Mutating a minibinder against a RidA family protein from Alphaproteobacteria

Target sequence: MPPSSRPSSIRRLEPTGRLSQAVVWRGLVRISGQVAGERPPADIEAQTRLVLERLDTRLAEAGTDRLHLLSAEVFLADMADFAAMNRVWEAWIDPQAQPARITVQTPMTRPDWRVAVAAWAVLPER

Starting binder: SEAQRERALAFLRRHFAALLKIYDKNKDTKSSSYTKERIIGIAKWNAEYLGVPESDPVLQEFIRQLRARQ

Computed backbone of the complex, before any changes:
Amino acid sequence: MPPSSRPSSIRRLEPTGRLSQAVVWRGLVRISGQVAGERPPADIEAQTRLVLERLDTRLAEAGTDRLHLLSAEVFLADMADFAAMNRVWEAWIDPQAQPARITVQTPMTRPDWRVAVAAWAVLPER
Amino acid sequence: SEAQRERALAFLRRHFAALLKIYDKNKDTKSSSYTKERIIGIAKWNAEYLGVPESDPVLQEFIRQLRARQ
């Protein structure tokens, strides 16, 4: 591994022309909003499982996991889905490492996406 | 310290297991960005971040397992 690069030692994961799926800087991890893909299942619990699976993938790519979550932002197309989303979330989250969390209702960028999750995490301690 | 090294290696074993699952899940996707080379790069970077040298048997075994995977 080469020595620490210049002042901008920012690692950008899965970059596109518009965004990075995750960004890592000085042990801090920021993960872009994850959605249930191009063909999301209709069921909100199935969508939530896929979103959280994709979040696990981003965390692993960054070198961390759900035990190191600091916070999560949950976006629901319809707050009526809150209880169903929470059933999946509570089964997924580690009971000893819950992050801070906010859940808000907002229009999604596609009508078939019912849930999105963005997050902050940290890398494991060195 | 020995405790720090033990925690780093325990984390890396779980982390490498997760990376193998990512490879397996995506290997049949024609445009997948989860190539063996990329996943090895991620593994090396994370090991280095935790102070685990590239020669460490945990990292080398992971690389061997990944390279042998279909």
């Amino acid at each position: 591994m080469p020595p620490s690069s210049r002042p901008s030692s920012i690692r950008r994961l899965e970059p596109t022309g518009r965004l990075s799926q995750a960004v890592v800087w000085r042990g801090l991890v920021r993960i872009s909003g994850q959605v249930a893909g191009e063909r999301p299942p209709a069921d909100i619990e199935a969508q939530t499982r896929l979103v959280l699976e994709r979040l696990d993938t981003r965390l692993a790519e960054a070198g961390t996991d759900r035990l190191h979550l600091l916070s999560a932002e949950v976006f629901l197309a319809d707050m009526a889905d809150f209880a169903a989303m929470n059933r999946v979330w509570e089964a997924w989250i580690d009971p000893q490492a819950q992050p801070a969390r906010i859940t808000v209702q907002t229009p999604m960028t596609r009508p078939d996406w019912r849930v999105a999750v963005a997050a902050w995490a940290v890398l494991p301690e060195r | 310290s020995e405790a720090q090294r033990e925690r780093a290696l325990a984390f890396l074993r779980r982390h490498f297991a997760a990376l193998l699952k990512i490879y397996d899940k995506n290997k049949d996707t024609k445009s997948s960005s989860y190539t063996k080379e990329r996943i090895i790069g991620i593994a090396k970077w994370n090991a280095e971040y935790l102070g685990v040298p590239e020669s460490d048997p945990v990292l080398q075994e992971f690389i061997r397992q990944l390279r042998a995977r279909q």

None of these binders has been made or assayed, so every structure and binding effect below is a computed prediction.

Step 1. The mutation is F11L, compared with the baseline (the best design so far, here the starting binder). F11, on the binder's first helix, packs against target G63, T64, H68 and P124. The change is predicted to impair binding. Leucine keeps only the P124 contact, and new hydrogen bonds from binder R7 and H15 to the target backbone do not compensate. The patch probably needs the reach and flat face of a ring. F11 stays.

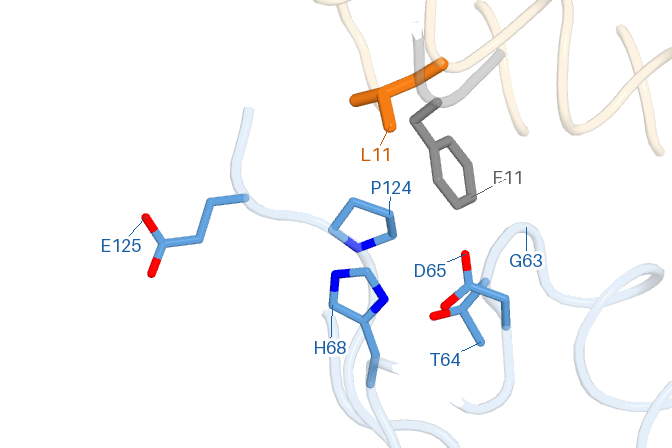
F11L beside target G63, T64, H68 and P124, with the old side chain in gray, the new one in orange and target residues in blue. Dashes in these pictures mark polar contacts in a single prediction; the text follows the consensus of the predictions, so the two can differ.

Step 2. R38N+Y49F alters the binder's second helix, where R38 forms a salt bridge with target E14 and Y49 rests on target L123 and R126. The modelled interface deteriorates sharply, leaving no reliable binding pose. One mutation removes a positive charge and the other a hydroxyl, and either loss could be responsible. Neither is kept.

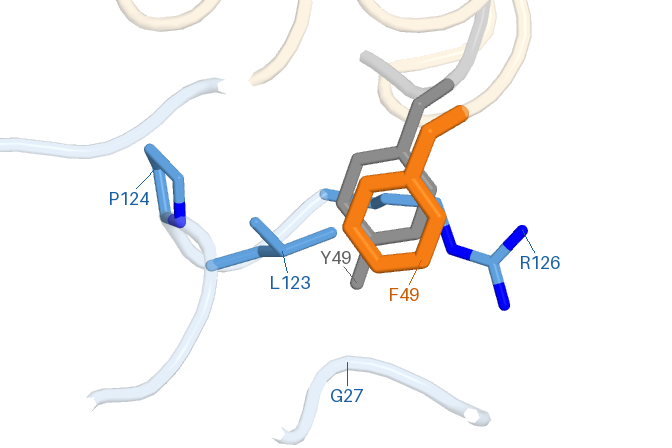
Y49F shown with target L123, P124 and R126.

Step 3. In I22R+E48K, binder I22 starts out packed against target T57, while binder E48 has no consistent partner. The pair is predicted to be damaging, and the baseline stands. R22 still packs on T57 and adds a hydrogen bond to it, and K48 makes no lasting contact. However, binder F11 loses target H68, and Y34, in a binder loop, loses its hydrogen bonds to target R58 and E61. These losses may outweigh the local gain.

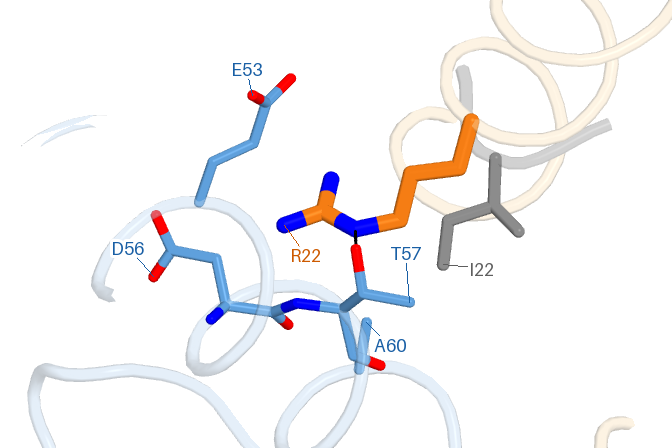
I22R with target E53, D56, T57 and A60.

Step 4. L19F+Y49N replaces a first-helix leucine that only grazes target A60, along with the tyrosine lying on target L123 and R126. This is predicted to impair binding severely, and both mutations are dropped. The model finds no convincing placement for the binder. Asparagine cannot supply tyrosine's broad packing surface, though crowding from the larger side chain at 19 is also plausible.

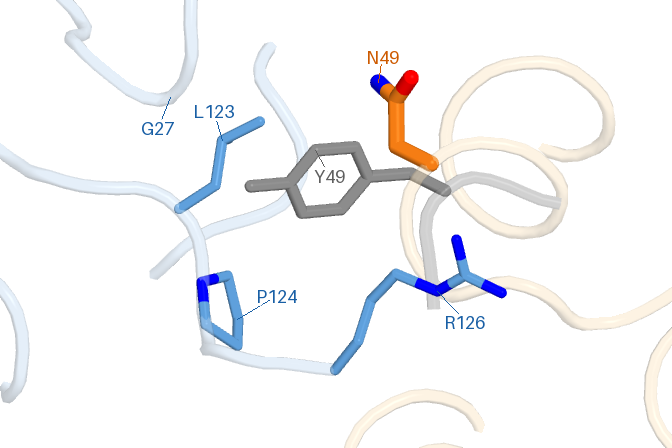
Y49N near target L123, P124 and R126.

Step 5. Q4R+K25R changes the first helix, where Q4 brushes target R126 and K25 makes a salt bridge with target E53. The modelled interface improves, and this becomes the baseline. R4 now packs against R126. R25 keeps the salt bridge, packs on E53 and hydrogen-bonds to target T57. Arginine's length and flat guanidinium group may add contact at both sites, but this step cannot separate their contributions.

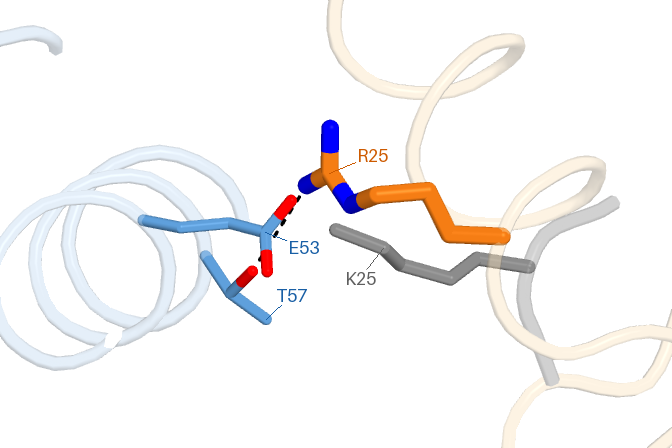
K25R alongside target E53 and T57.

Step 6. I22L+Y49F involves the binder isoleucine on target T57 and the tyrosine on target L123 and R126, whose backbone also hydrogen-bonds to R126 in this baseline. The combination is predicted to be very damaging and is discarded. No dependable pose emerges. Y49F appeared in step 2 with the same result, which casts suspicion on the missing hydroxyl, although reshaping the side chain at 22 could also matter.

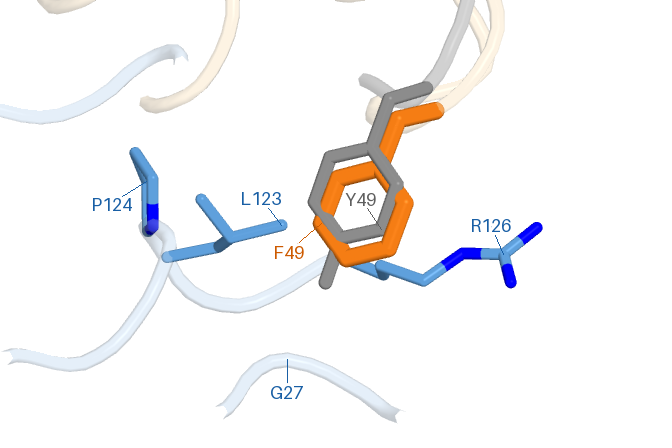
Y49F with target L123, P124 and R126 around it.

Step 7. F11N+L19M replaces the binder ring that covers target G63, T64, H68 and P124, plus the leucine now packed on target A60. The modelled interface deteriorates badly, so the baseline is unchanged. N11 reaches only P124, M19 contacts target E61 instead of A60, and binder N46 comes off G63. The shrunken footprint at 11 resembles step 1 and is a likely contributor, with the methionine's share unknown.

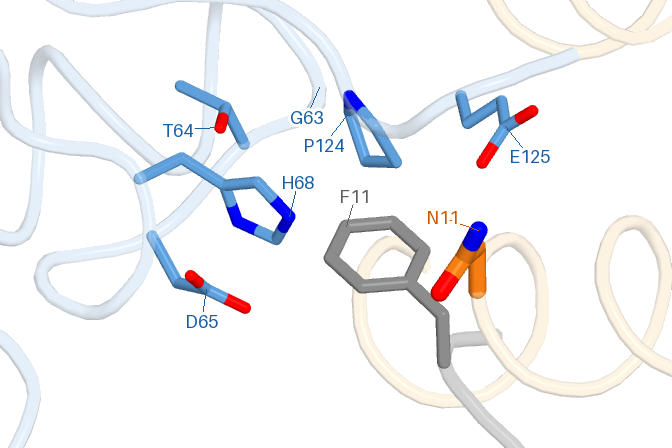
F11N beside target G63, T64, H68 and P124.

Step 8. F11Y+Y34E changes that same phenylalanine and the binder's loop tyrosine, which packs on target T57 and E61 and hydrogen-bonds to R58 and E61. Binding is predicted to be impaired, and neither mutation carries forward. Y11 keeps P124 and hydrogen-bonds to the G63 backbone but gives up packing on G63, T64 and H68. E34 finds no stable partner, perhaps because it is shorter and is repelled by E61. Both sites lose packing, so both may contribute.

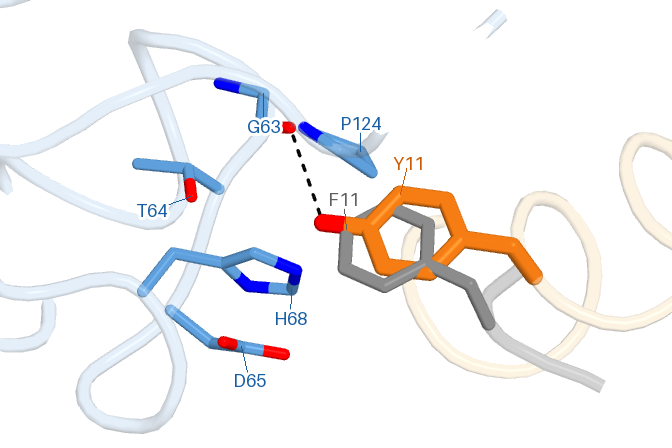
F11Y with target G63, T64, H68 and P124.

Step 9. F11Q is a single mutation at the binder position facing target G63, T64, H68 and P124. It is predicted to be damaging, and F11 remains. Glutamine holds on to P124 alone, and binder N46 loses G63, although binder Y49 gains a hydrogen bond to the P124 backbone. Leucine, asparagine, tyrosine and glutamine all cover less of this patch, suggesting a specific fit for the unsubstituted phenyl ring.

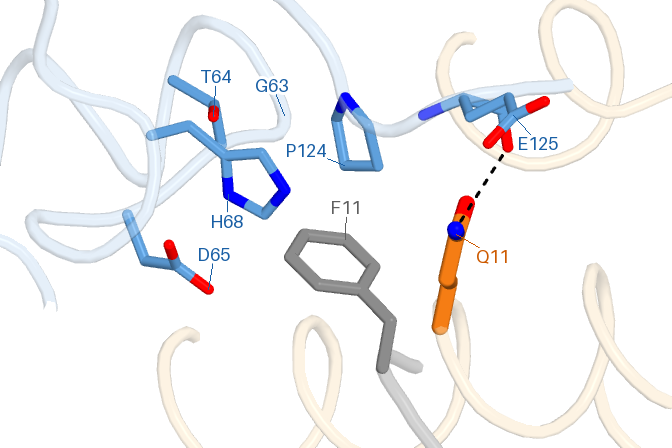
F11Q near target G63, T64, H68 and P124.

Step 10. I22T puts threonine in place of the binder isoleucine that packs against target T57. This is predicted to impair binding greatly and is not adopted. T22 still touches T57, so the contacts do not explain the size of the effect. Threonine keeps the beta branch but is smaller and more polar, and it may bury this part of the target helix less well.

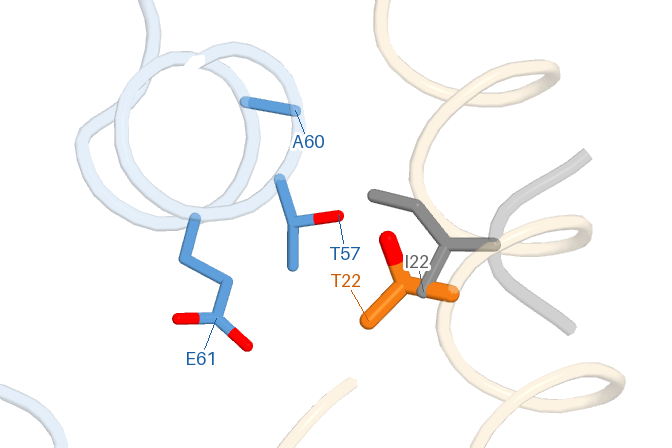
I22T facing target T57, A60 and E61.

Step 11. R38K+W45R acts on the binder's second helix. R38 currently forms salt bridges with target E14 and E61, and W45 packs on target R11 and L123. The pair is predicted to be advantageous and becomes the baseline. K38 keeps only the E14 bridge, while R45 packs on R11 despite their like charges and no longer contacts L123. Binder Y49 gains a hydrogen bond to the backbone of target P124. Removing the bulky tryptophan may let Y49 settle, but the contacts give no clear explanation, and neither mutation can be credited alone.

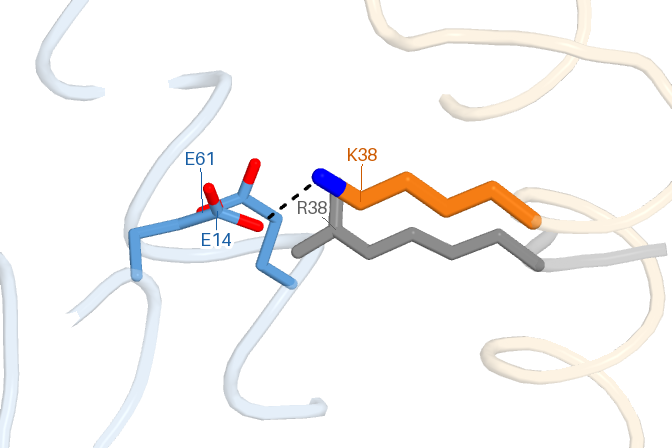
R38K with target E14 and E61.

Step 12. H15F+R25H replaces binder H15, which lies against target A60 and G63, and binder R25, which packs on and ion-pairs with target E53. The modelled interface deteriorates drastically, and the baseline holds. There is no trustworthy pose to inspect. Histidine at 25 is short and mostly uncharged, so it probably cannot keep the salt bridge, while phenylalanine may fit poorly at 15.

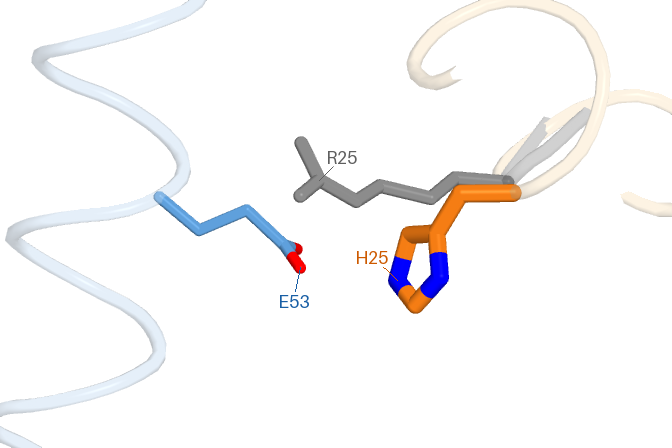
R25H near target E53, with the variant laid onto the earlier design's pose.

Step 13. H15M changes only the first-helix histidine that sits on target A60 and G63. The mutation is predicted to be highly damaging, so H15 stays. Methionine makes just glancing contact with A60 and leaves G63, and the backbone of binder Y49 loses its hydrogen bond to target R126. Glycine leaves the target backbone exposed here, and a compact, polar ring seems to suit that surface better than a nonpolar side chain.

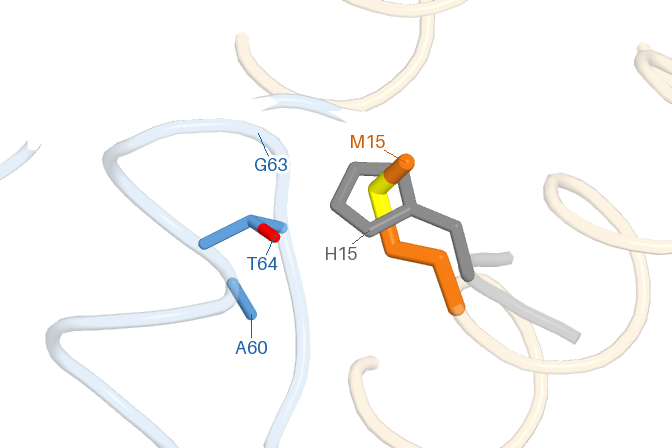
H15M beside target A60, G63 and T64.

Step 14. R25W exchanges the binder arginine paired with target E53 for a large aromatic. It is predicted to impair binding and is set aside. W25 packs on E53 and reaches the target's L50, but the salt bridge is gone. The extra packing apparently does not replace a positive charge next to this glutamate.

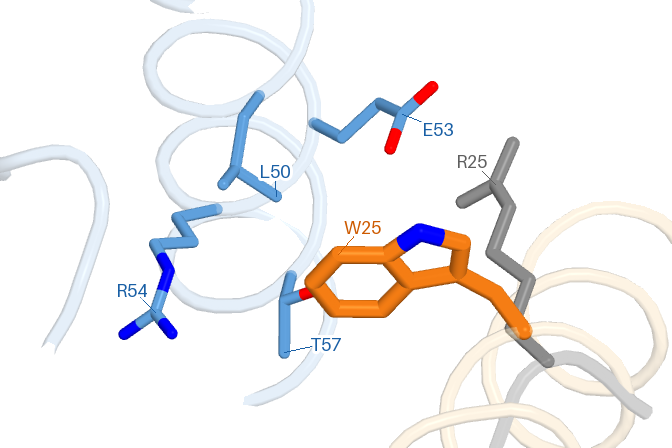
R25W with target L50, E53, R54 and T57.

Step 15. R25K returns the binder's partner for target E53 to its original lysine. The swap is predicted to be tolerated, with essentially no change, and the baseline keeps R25. Lysine preserves both the packing and the salt bridge, so a long cationic side chain seems sufficient. This hints that Q4R supplied the gain in step 5, though the background has changed since then.

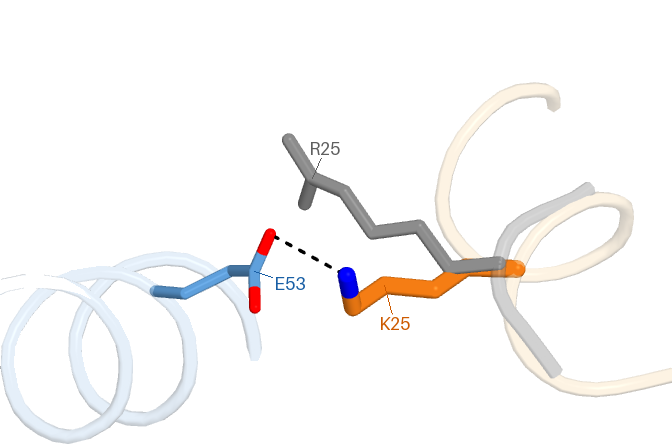
R25K next to target E53.

Step 16. L19I+R45E changes a binder leucine in marginal contact with target A60 and the binder arginine lying against target R11. The modelled interface deteriorates greatly, and both mutations are rejected. E45 does form a salt bridge with R11, and I19 still only skims A60, but binder Y34 loses its packing on target T57 and its hydrogen bonds to R58 and E61. Either mutation might have shifted the binder, and the new charge pair apparently cannot offset the lost loop contacts.

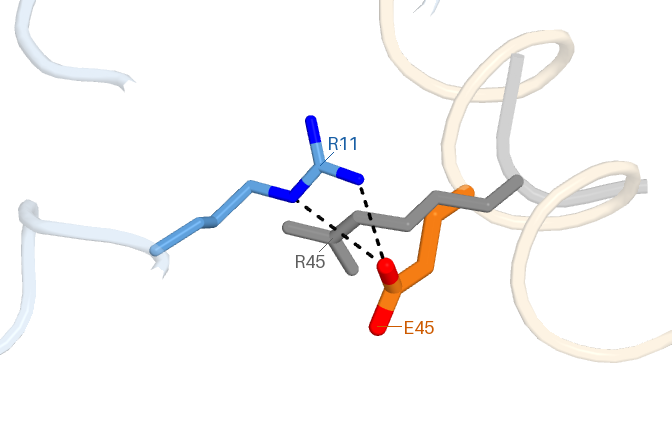
R45E opposite target R11.

Step 17. N46T changes the second-helix asparagine that packs on target G63. It is predicted to improve binding, and the baseline takes it on. T46 keeps the G63 contact, and binder Y49 and L50 now both pack against target P124. Threonine's compact shape and methyl group may let the helix sit more snugly on the target's loops.

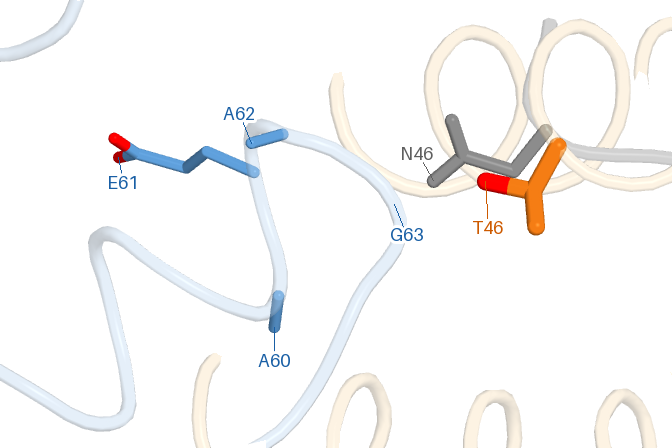
N46T with target A60, E61, A62 and G63.

Step 18. T46E+Y49M replaces the binder threonine on target G63 and the tyrosine that packs on target L123, P124 and R126 and hydrogen-bonds to the P124 backbone. This is predicted to be severely damaging, and neither mutation is kept. The binder has no well-defined pose. Glutamate may be too long and charged for the space by G63, and methionine lacks both the ring and the hydroxyl, so either could be the cause.

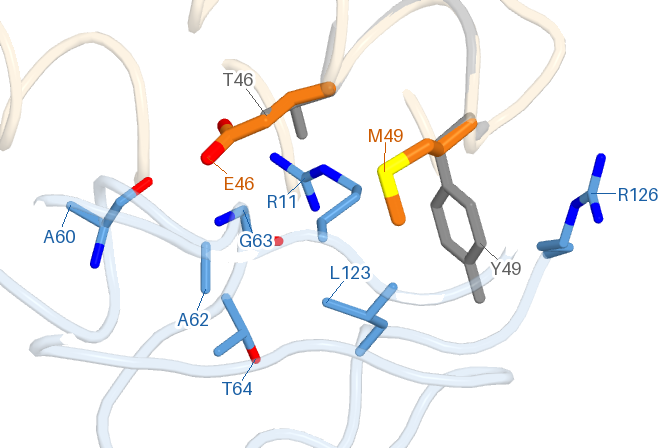
T46E+Y49M near target R11, G63, L123 and R126, with the variant laid onto the earlier design's pose.

The best design overall comes from step 17 and carries Q4R+K25R+R38K+W45R+N46T. It is predicted to bind far better than the starting binder, and its interface is modelled with confidence.

Final binder: SEARRERALAFLRRHFAALLKIYDRNKDTKSSSYTKEKIIGIAKRTAEYLGVPESDPVLQEFIRQLRARQ

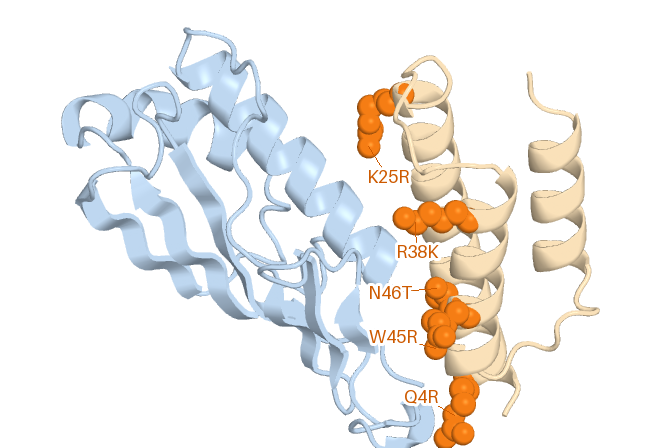
The whole final complex, with the target in pale blue, the binder in pale orange and side chains that differ from the start as orange spheres.

The predictions favor a binder that covers the target's loops around G63 and P124 with closely fitting side chains. That means phenylalanine at binder position 11, histidine at 15, a compact threonine at 46, and Y49 and L50 against P124. Every variant without Y49 loses its pose, although each also carries another mutation. Along the target helix, the models favor isoleucine at 22 against T57, I42 against E61, and tyrosine at 34 for packing and hydrogen bonds to R58 and E61.

Around that core, the predictions favor a long positive side chain at binder 25 for target E53, where lysine and arginine do about equally well, and a positive charge at 38 for target E14. Arginines at 4 and 45 can lie against target R126 and R11 despite the like charges, though each arrives in a pair of mutations. The changes to avoid are shrinking the side chains at 11 or 22, replacing H15 with a nonpolar residue, removing the charge at 25, and gaining a hydrogen bond or salt bridge at the expense of the contacts made by F11 and Y34.